# Exploring a nanobody's interface with a bacterial sulfurtransferase

The target is a bacterial rhodanese-related sulfurtransferase.

Target sequence: MNTLARLQTWYLAQCNGEWEHSSGVNIQSCDNPGWWVTINLTGTALQTQQFAEIAEGVDDLRFALGSHWLSCYIENGTWHGAGDETMLERILEVFLGWAEDNVGSLE

Starting nanobody, numbered sequentially along the chain: QLQLVESGGGLVQAGGSMRLSCAASGSVSGYLVGWHRQAPGKQRELVAAIEGGTTYYDDSVKGRFTISRDNTKNTVYLQMNSLKVEDTAVYYCARKASPDPPVSSYWGQGTQVTVSS

Modelled complex:
């Protein structure tokens, strides 16, 4: 199953008549070429799950240090993935790998 | 697209002072803005950053360097005192692309600082 199909499958599994009305998944381009993905974890089985932060090509304050960078972390109940212009699929793969490893903990 | 232009670099004697400026084509208010430096053959490293009233300094420059900003001029400054030969580097200004997302960054072209003994 390709990455977009996996995202759609995960998204549908979270839809309960309430969660999807609160900006559950957002994918947008950044002005300093790149991608930013946010996924609302509040009200999902992932809400209480730990995520090992990824920091490639970024410093301690998350400044991107060159043209190849990736940063993934959870903040305030929201999963964040950001990366350079080549990173969109990898951002989604990181999220989905983590989310699929944590399926079935609540229902 | 935001433009950042560094200025104020040059040659200075050890123990001397220098003030770098970073002029932005847009706002610096409400954003994390930082100074980084890169010496020949080394990785670029964070030196100082400012966001609102909060500042960060690398341990190697604490007490010697001061970051500040003038929001009316969209300019961030790095005052460097008690300069050492090991401070020799190209200094780069960076601003986060937006407060949200907190990662994406704009960079200037850099200004050379050379500290001679």
């Amino acid at each position: 199953m390709n990455t977009l199909a996996r995202l759609q499958t995960w998204y549908l599994a979270q839809c309960n008549g309430e969660w999807e009305h609160s900006s559950g998944v957002n994918i947008q381009s950044c002005d300093n070429p790149g991608w930013w993905v946010t996924i609302n974890l509040t009200g999902t089985a992932l809400q209480t799950q730990q995520f090992a932060e990824i920091a490639e090509g970024v410093d301690d304050l998350r400044f991107a240090l060159g043209s190849h960078w990736l940063s993934c972390y959870i903040e305030n109940g929201t999963w964040h993935g950001a990366g350079d212009e080549t990173m969109l699929e990898r951002i989604l793969e990181v999220f989905l790998g983590w989310a699929e490893d944590n399926v079935g903990s609540l229902e | 697209q935001l433009q950042l232009v560094e200025s104020g670099g040059g040659l200075v004697q050890a123990g001397g002072s220098m003030r770098l400026s970073c002029a932005a084509s847009g706002s610096v208010s409400g954003y994390l803005v930082g100074w980084h430096r890169q010496a020949p053959g080394k990785q670029r490293e964070l030196v100082a950053a400012i966001e609102g009233g909060t500042t960060y300094y690398d341990d190697s420059v604490k007490g010697r360097f001061t970051i500040s900003r003038d929001n009316t001029k969209n300019t961030v400054y790095l005052q460097m005192n008690s300069l050492k030969v090991e401070d020799t580097a190209v200094y780069y200004c960076a601003r986060k692309a937006s407060p949200d997302p907190p990662v994406s960054s704009y960079w200037g072209q850099g200004t050379q600082v050379t500290v001679s003994s």

Every structure and binding effect described here is a computed prediction, and none comes from a measurement.

## CDR3 and the surface around target W36 and W69

Swapping P99→K and P101→I in the binder is expected to raise affinity for the target. Both positions lie in CDR3. Proline at 101 rests against target W36, while isoleucine keeps that contact and also reaches target C30, suggesting that it covers this nonpolar patch more fully. Neither residue at 99 makes a lasting contact, but removing prolines can change a loop's shape, so the credit cannot be divided. Both swaps carry forward.

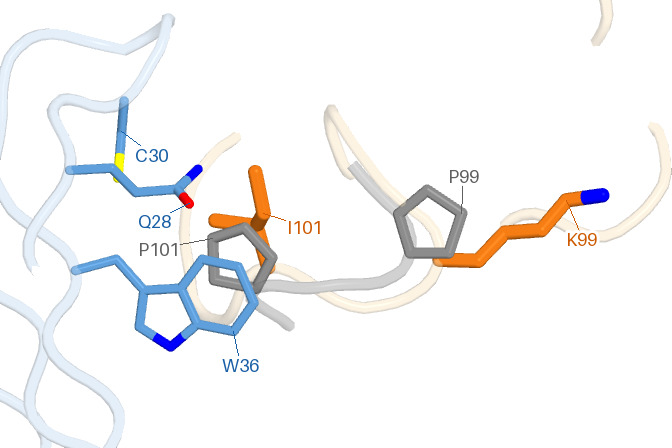
Binder swaps P101→I and P99→K, with old side chains in gray, new ones in orange, and target Q28, C30 and W36 in blue. Dashes in these pictures mark polar contacts in a single prediction; the text follows the consensus of the predictions, so the two can differ.

The next variant pairs A49→P with I101→T, and it is predicted to bind far more loosely than the best design so far. Binder A49, in CDR2, only grazes target L61, whereas I101 lies against target C30 and W36. No reliable bound structure emerges, so there are no new contacts to inspect. Proline may strain the backbone, or the more polar threonine may cover the patch poorly. Neither swap is kept.

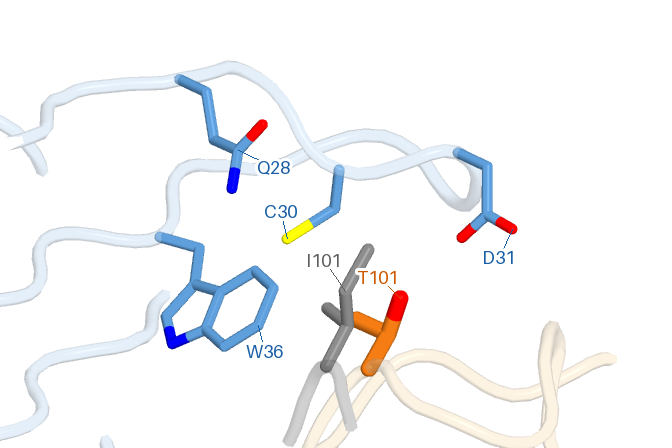
Binder swap I101→T, shown with target Q28, C30, D31 and W36.

Grafting V33→I and V103→F onto the best design so far improves its modelled grip. In CDR3, valine at 103 touches target V58, R62, A64 and W69. Phenylalanine gives up A64 but reaches target S71 and A82, and its backbone hydrogen-bonds to target N32. The larger ring plausibly fills this pocket better. Binder position 33, in CDR1, goes from a faint contact with target F63 to no steady contact. Both swaps are kept.

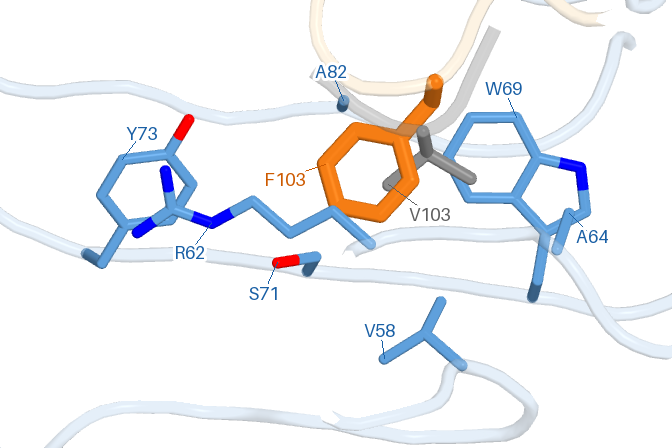
Binder swap V103→F among target V58, R62, A64, W69, S71, Y73 and A82.

On its own, I101→S in the binder is expected to lower affinity. Isoleucine leans on target W36, but the small, polar serine finds no consistent partner. Binder F103 picks up target W36 and Y73 while losing V58, which apparently does not compensate. The likely cost is giving up nonpolar contact at 101 without a hydrogen bond in return, and isoleucine stays.

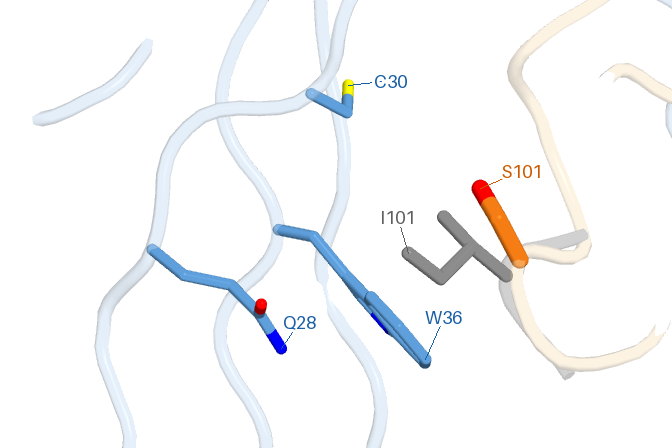
Binder swap I101→S, shown with target Q28, C30 and W36.

## The target loops bearing F63 and D31

With A94→T, at the base of CDR3, the nanobody is predicted to bind more tightly than the best design so far. Alanine and threonine both sit against target F63, and the binder's framework residue W107 loses its contact with that ring. A slightly larger side chain may fit more snugly, but the contacts do not really explain the gain. Threonine carries forward.

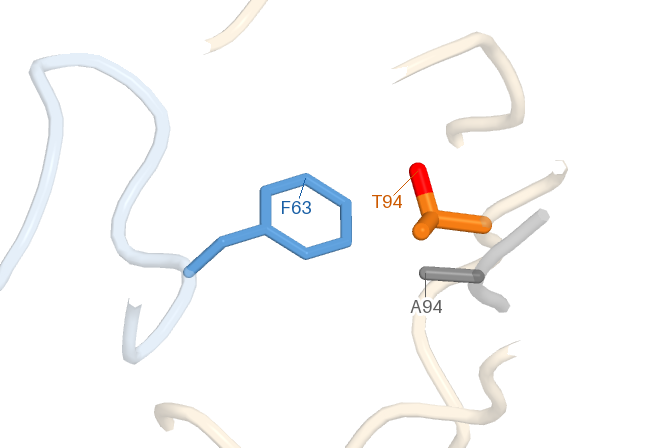
Binder swap A94→T beside target F63.

Adding S104→A to the best design so far leaves its predicted grip about the same. The CDR3 serine hydrogen-bonds to target D31, whereas alanine only brushes target D31 and N32. That bond seems to be worth little, as often happens when water can satisfy the same groups. With no clear gain, the swap is set aside.

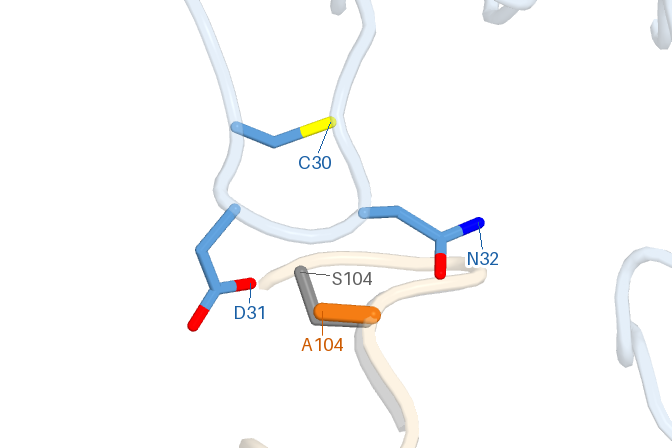
Binder swap S104→A, shown with target C30, D31 and N32.

Together, T94→L and I101→F in the binder are expected to lower affinity sharply. Leucine meets target F63 as threonine does, but phenylalanine scarcely reaches target W36, the partner of the old isoleucine. The binder's framework residues Q43 and R44 also let go of target L65. Either bulkier side chain may fit badly, a reminder that added hydrophobic surface helps only if its shape suits the site. Both swaps are dropped.

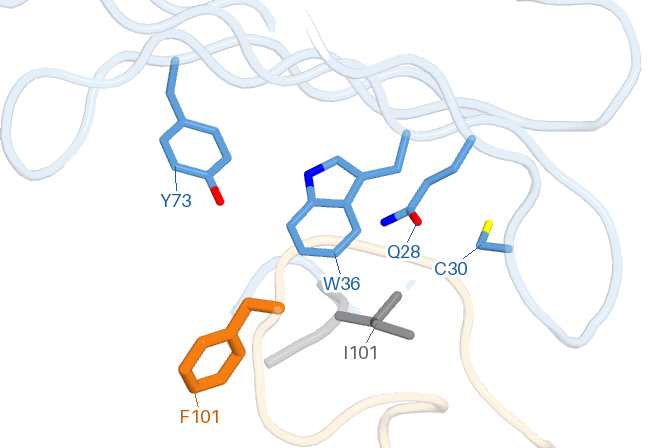
Binder swap I101→F, shown with target Q28, C30, W36 and Y73.

## CDR3 between target R62 and W36

A variant carrying K96→F and F103→E is predicted to be a far looser binder than the best design so far. Before the swaps, binder K96 hydrogen-bonds to the backbone of target L61 and R62 and lies along F63, while binder F103 occupies the pocket around target W69. Afterward, the nanobody cannot be placed with confidence. Phenylalanine lacks lysine's hydrogen-bonding tip, and a charged glutamate is costly to bury, so either swap could be responsible. Neither is retained.

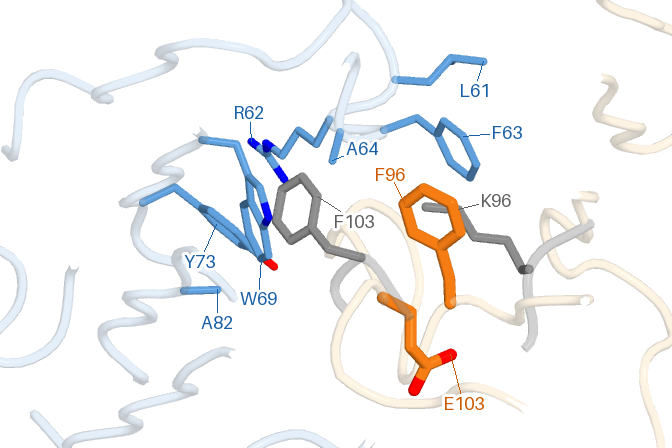
Binder swaps F103→E and K96→F, with target residues including L61, R62, F63 and W69.

Grafting I101→S onto the best design so far, which now contains T94, again loosens its computed grip. Serine makes only glancing contact with target W36, where isoleucine sits firmly. Hydrogen bonds appear from binder Y56 to target D60 and from binder S104 to the backbone of target D31, but binder F103 loses target V58 and F63. The new polar contacts apparently do not repay the lost packing, and I101 remains.

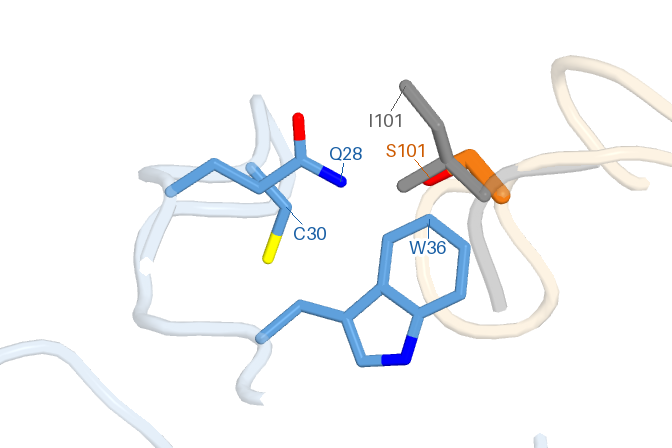
Binder swap I101→S, with target Q28, C30 and W36 drawn alongside.

The swap P102→L in the binder is expected to lower affinity greatly. Proline rests on target W36, whereas leucine turns to target R62, W69 and S71, the surface used by binder F103. The nanobody shifts, its I101 leaves target W36, and its D100 gains a salt bridge to target R62 but approaches the like charge of target E75. Proline's rigidity probably helps to position its CDR3 neighbors, and it stays.

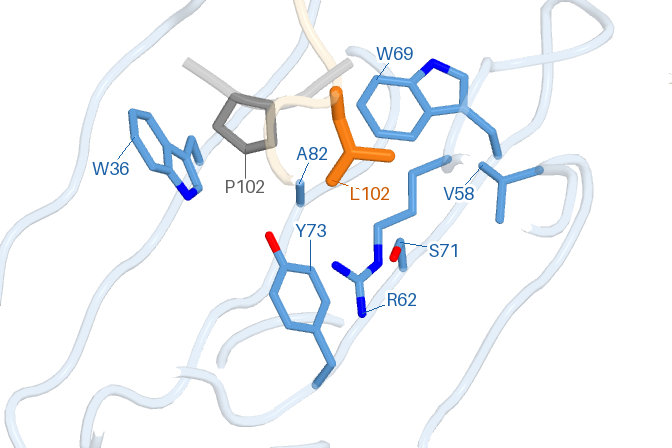
Binder swap P102→L, with target residues including W36, R62, W69 and S71.

Combining K96→Q with F103→Q gives a much looser predicted binder than the best design so far. Glutamine at 96 loses lysine's hydrogen bonds to the target backbone and hardly meets target F63. Glutamine at 103 keeps much of the pocket and adds a hydrogen bond to target S71, but loses the ring's contacts with target V58 and F63. Reduced packing at either position may contribute, as may the missing lysine bonds. The variant is discarded.

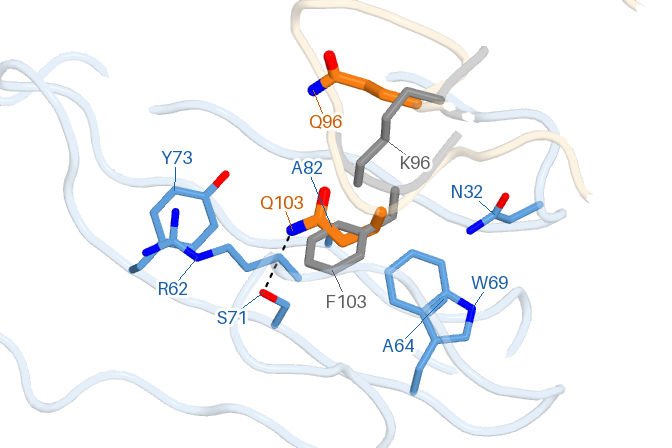
Binder swaps F103→Q and K96→Q, with target residues including N32, R62, W69 and S71.

## The CDRs across target L61, F63 and N32

Introducing L32→F and S104→R into the best design so far greatly loosens its modelled grip. Binder L32, in CDR1, lies against target L61 and F63, and binder S104 bonds to target D31. The variant yields no trustworthy placement. Arginine might seem a natural partner for aspartate, but complementary charges need room to meet, and either larger residue could crowd the interface. Neither carries forward.

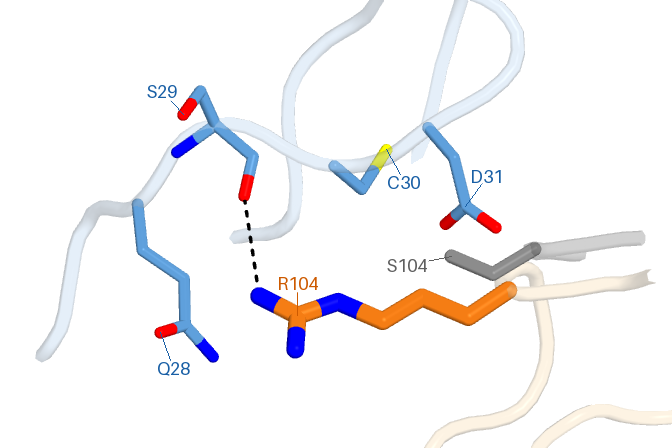
Binder swap S104→R, shown with target Q28, S29, C30 and D31.

The set L32→Y, T94→S, F103→W and S104→F in the binder is expected to lower affinity. Positions 32 and 94 keep their partners. Tryptophan at 103 trades target V58 and F63 for W36 and Y73, and hydrogen-bonds to target S71 and the backbone of A64. Phenylalanine at 104 replaces the bond to target D31 with packing against D31 and N32. Meanwhile, binder R44 loses target L65, and binder P102 loses target W36. These mixed changes point to no single cause, and the set is dropped.

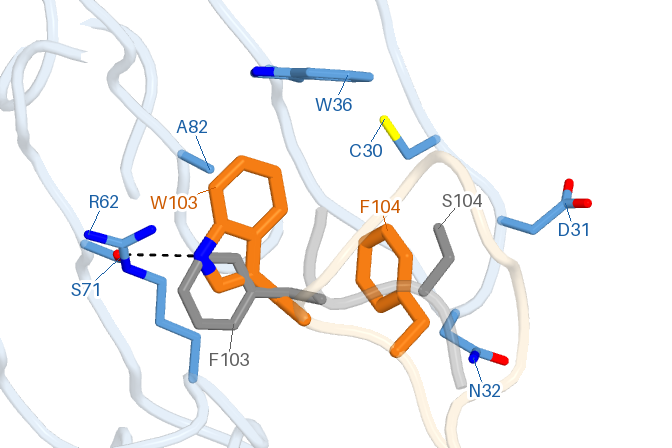
Binder swaps F103→W and S104→F, with target residues including D31, N32, W36 and S71.

With A49→L, K96→S, D100→V and S105→L, the nanobody is predicted to bind far more loosely than the best design so far. Leucine at 49 reaches target F63, where alanine only skims L61. Serine at 96 still touches target F63 but lacks lysine's backbone bonds. Position 100 loses its faint contact with target W36, and position 105 stays on target F63. The nanobody also shifts, pulling its L32 off target L61. Crowding near F63 or the lost bonds could explain the result, and none of these swaps is kept.

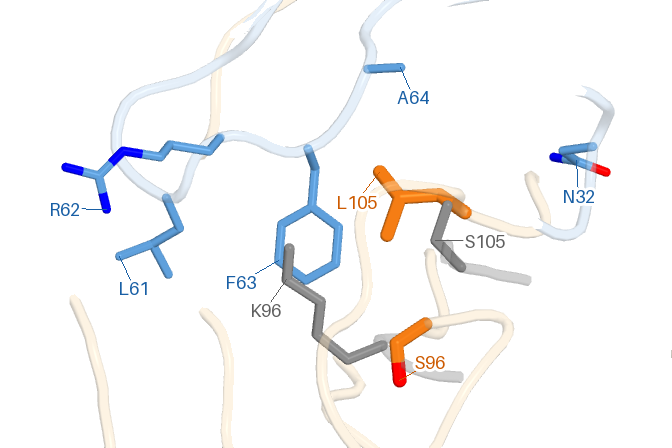
Binder swaps K96→S and S105→L, shown with target N32, L61, R62, F63 and A64.

## The pocket beside target W69

Making the reversion F103→V in the best design so far loosens its predicted grip. Valine holds target V58, R62 and W69 and regains A64, but loses F63, S71 and A82, along with the backbone hydrogen bond to target N32. This variant isolates position 103 and supports the idea that the pocket prefers a ring to a short branched side chain. Phenylalanine stays.

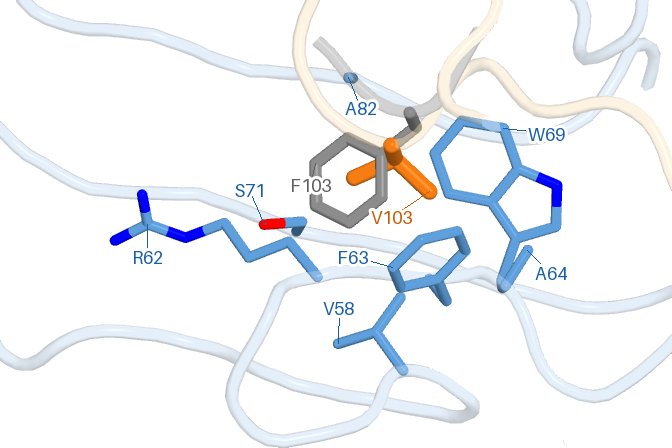
Binder swap F103→V, with target residues including R62, W69, S71 and A82.

Pairing F103→V with S104→N in the binder is expected to lower affinity steeply. Of phenylalanine's partners, valine now retains only target R62 and W69. Asparagine exchanges serine's bond to target D31 for one to the backbone of target N32. The drop is larger than with valine alone, so asparagine seems to add a cost in this setting, perhaps by drawing the loop away from the pocket. Both swaps are set aside.

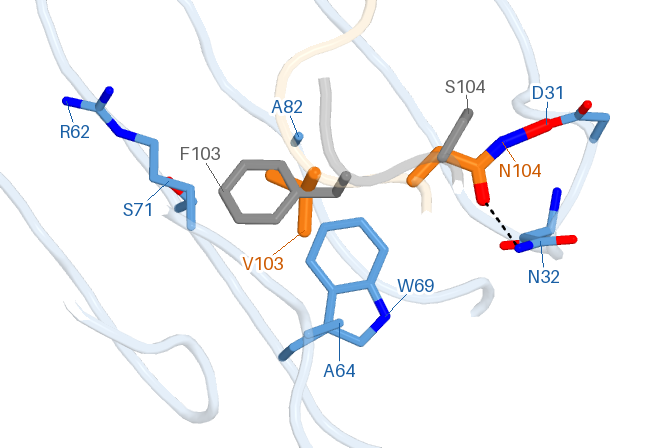
Binder swaps F103→V and S104→N, with target residues including D31, N32, R62 and W69.

## The flanks of CDR3 at target N32 and F63

A variant with S98→D, I101→S, S104→A and S105→L is predicted to be a tighter binder than the best design so far. The nanobody shifts, and position 101 trades packing on target W36 for a hydrogen bond to target N32. Position 98 still has no steady partner, alanine at 104 gives up the bond to target D31, and leucine at 105 offers target F63 more nonpolar surface than serine does. Binder Y56 bonds to target D60 and binder K99 to the backbone of target D31, while binder H36 and T94 leave target F63.

All four swaps carry forward. Since I101→S alone is unfavorable and S104→A alone is neutral, the benefit seems to depend on context, possibly because the new orientation gives S101 a partner.

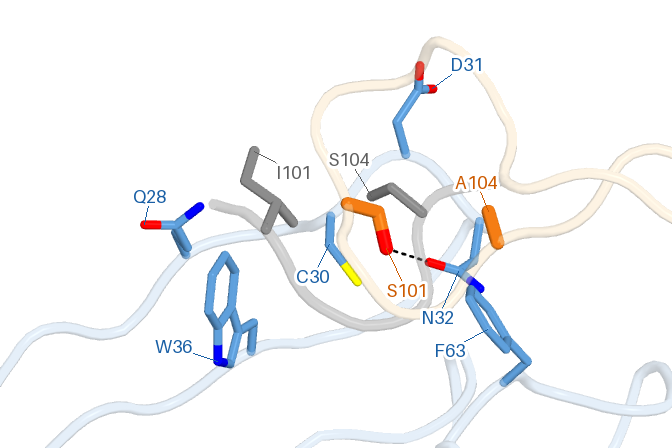
Binder swaps I101→S and S104→A, with target residues including D31, N32, W36 and F63.

Grafting L32→I and L105→F onto the best design so far severely loosens its computed grip. Isoleucine at 32 keeps target F63 but loses L61. Phenylalanine at 105 also keeps target F63, adding contact with A64 and a backbone hydrogen bond to N32. The nanobody shifts again, and its Y56 and K99 lose their bonds to target D60 and D31. Either the altered branching or the larger ring may disturb the fit, and neither swap is kept.

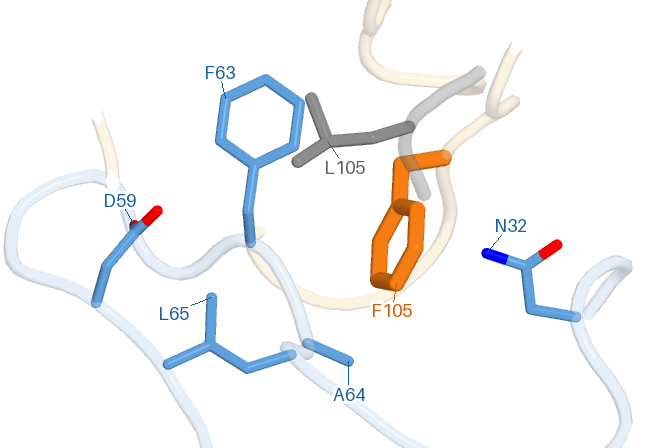
Binder swap L105→F, shown with target N32, D59, F63, A64 and L65.

## The whole interface

The best design overall carries V33→I, A94→T, S98→D, P99→K, P101→S, V103→F, S104→A and S105→L. It is predicted to bind far better than the starting nanobody, and its interface is modelled with confidence.

Final sequence: QLQLVESGGGLVQAGGSMRLSCAASGSVSGYLIGWHRQAPGKQRELVAAIEGGTTYYDDSVKGRFTISRDNTKNTVYLQMNSLKVEDTAVYYCTRKADKDSPFALYWGQGTQVTVSS

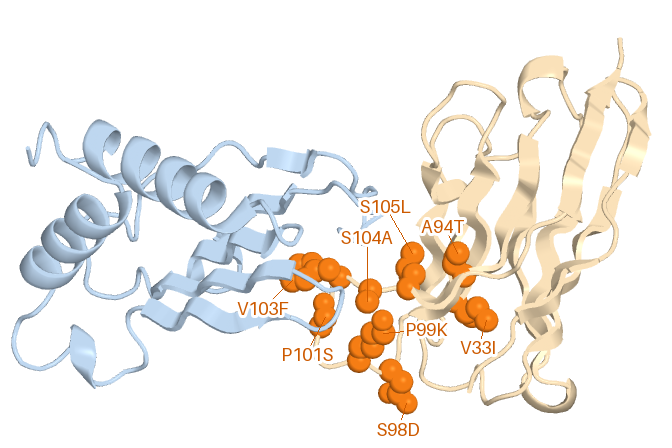
The final complex, with the target in pale blue, the binder in pale orange, and side chains that differ from the start as orange spheres.

The predictions favor phenylalanine at binder position 103, set among target W36, W69, Y73 and A82, with its backbone bonded to target N32 and A64 and a proline beside it at 102. Around target L61 and F63, the favored design uses leucines at binder positions 32 and 105 and lysine at 96, although none of these is tested alone. Threonine is preferred to alanine at 94 where the two are compared. Position 101 appears to need a partner, either as isoleucine against target W36 or, with the accompanying CDR3 swaps, as serine bonded to target N32. Hydrogen bonds from binder H36, R44, Y56 and K99 to target D59, L65, D60 and D31, respectively, complete the interface.

The predictions argue against leucine at binder position 102, valine at 103 and an unpartnered serine at 101. Less directly, the combined swaps warn against polar or charged residues at 103, replacing L32 or K96, and adding bulk at 49, 94 or 104.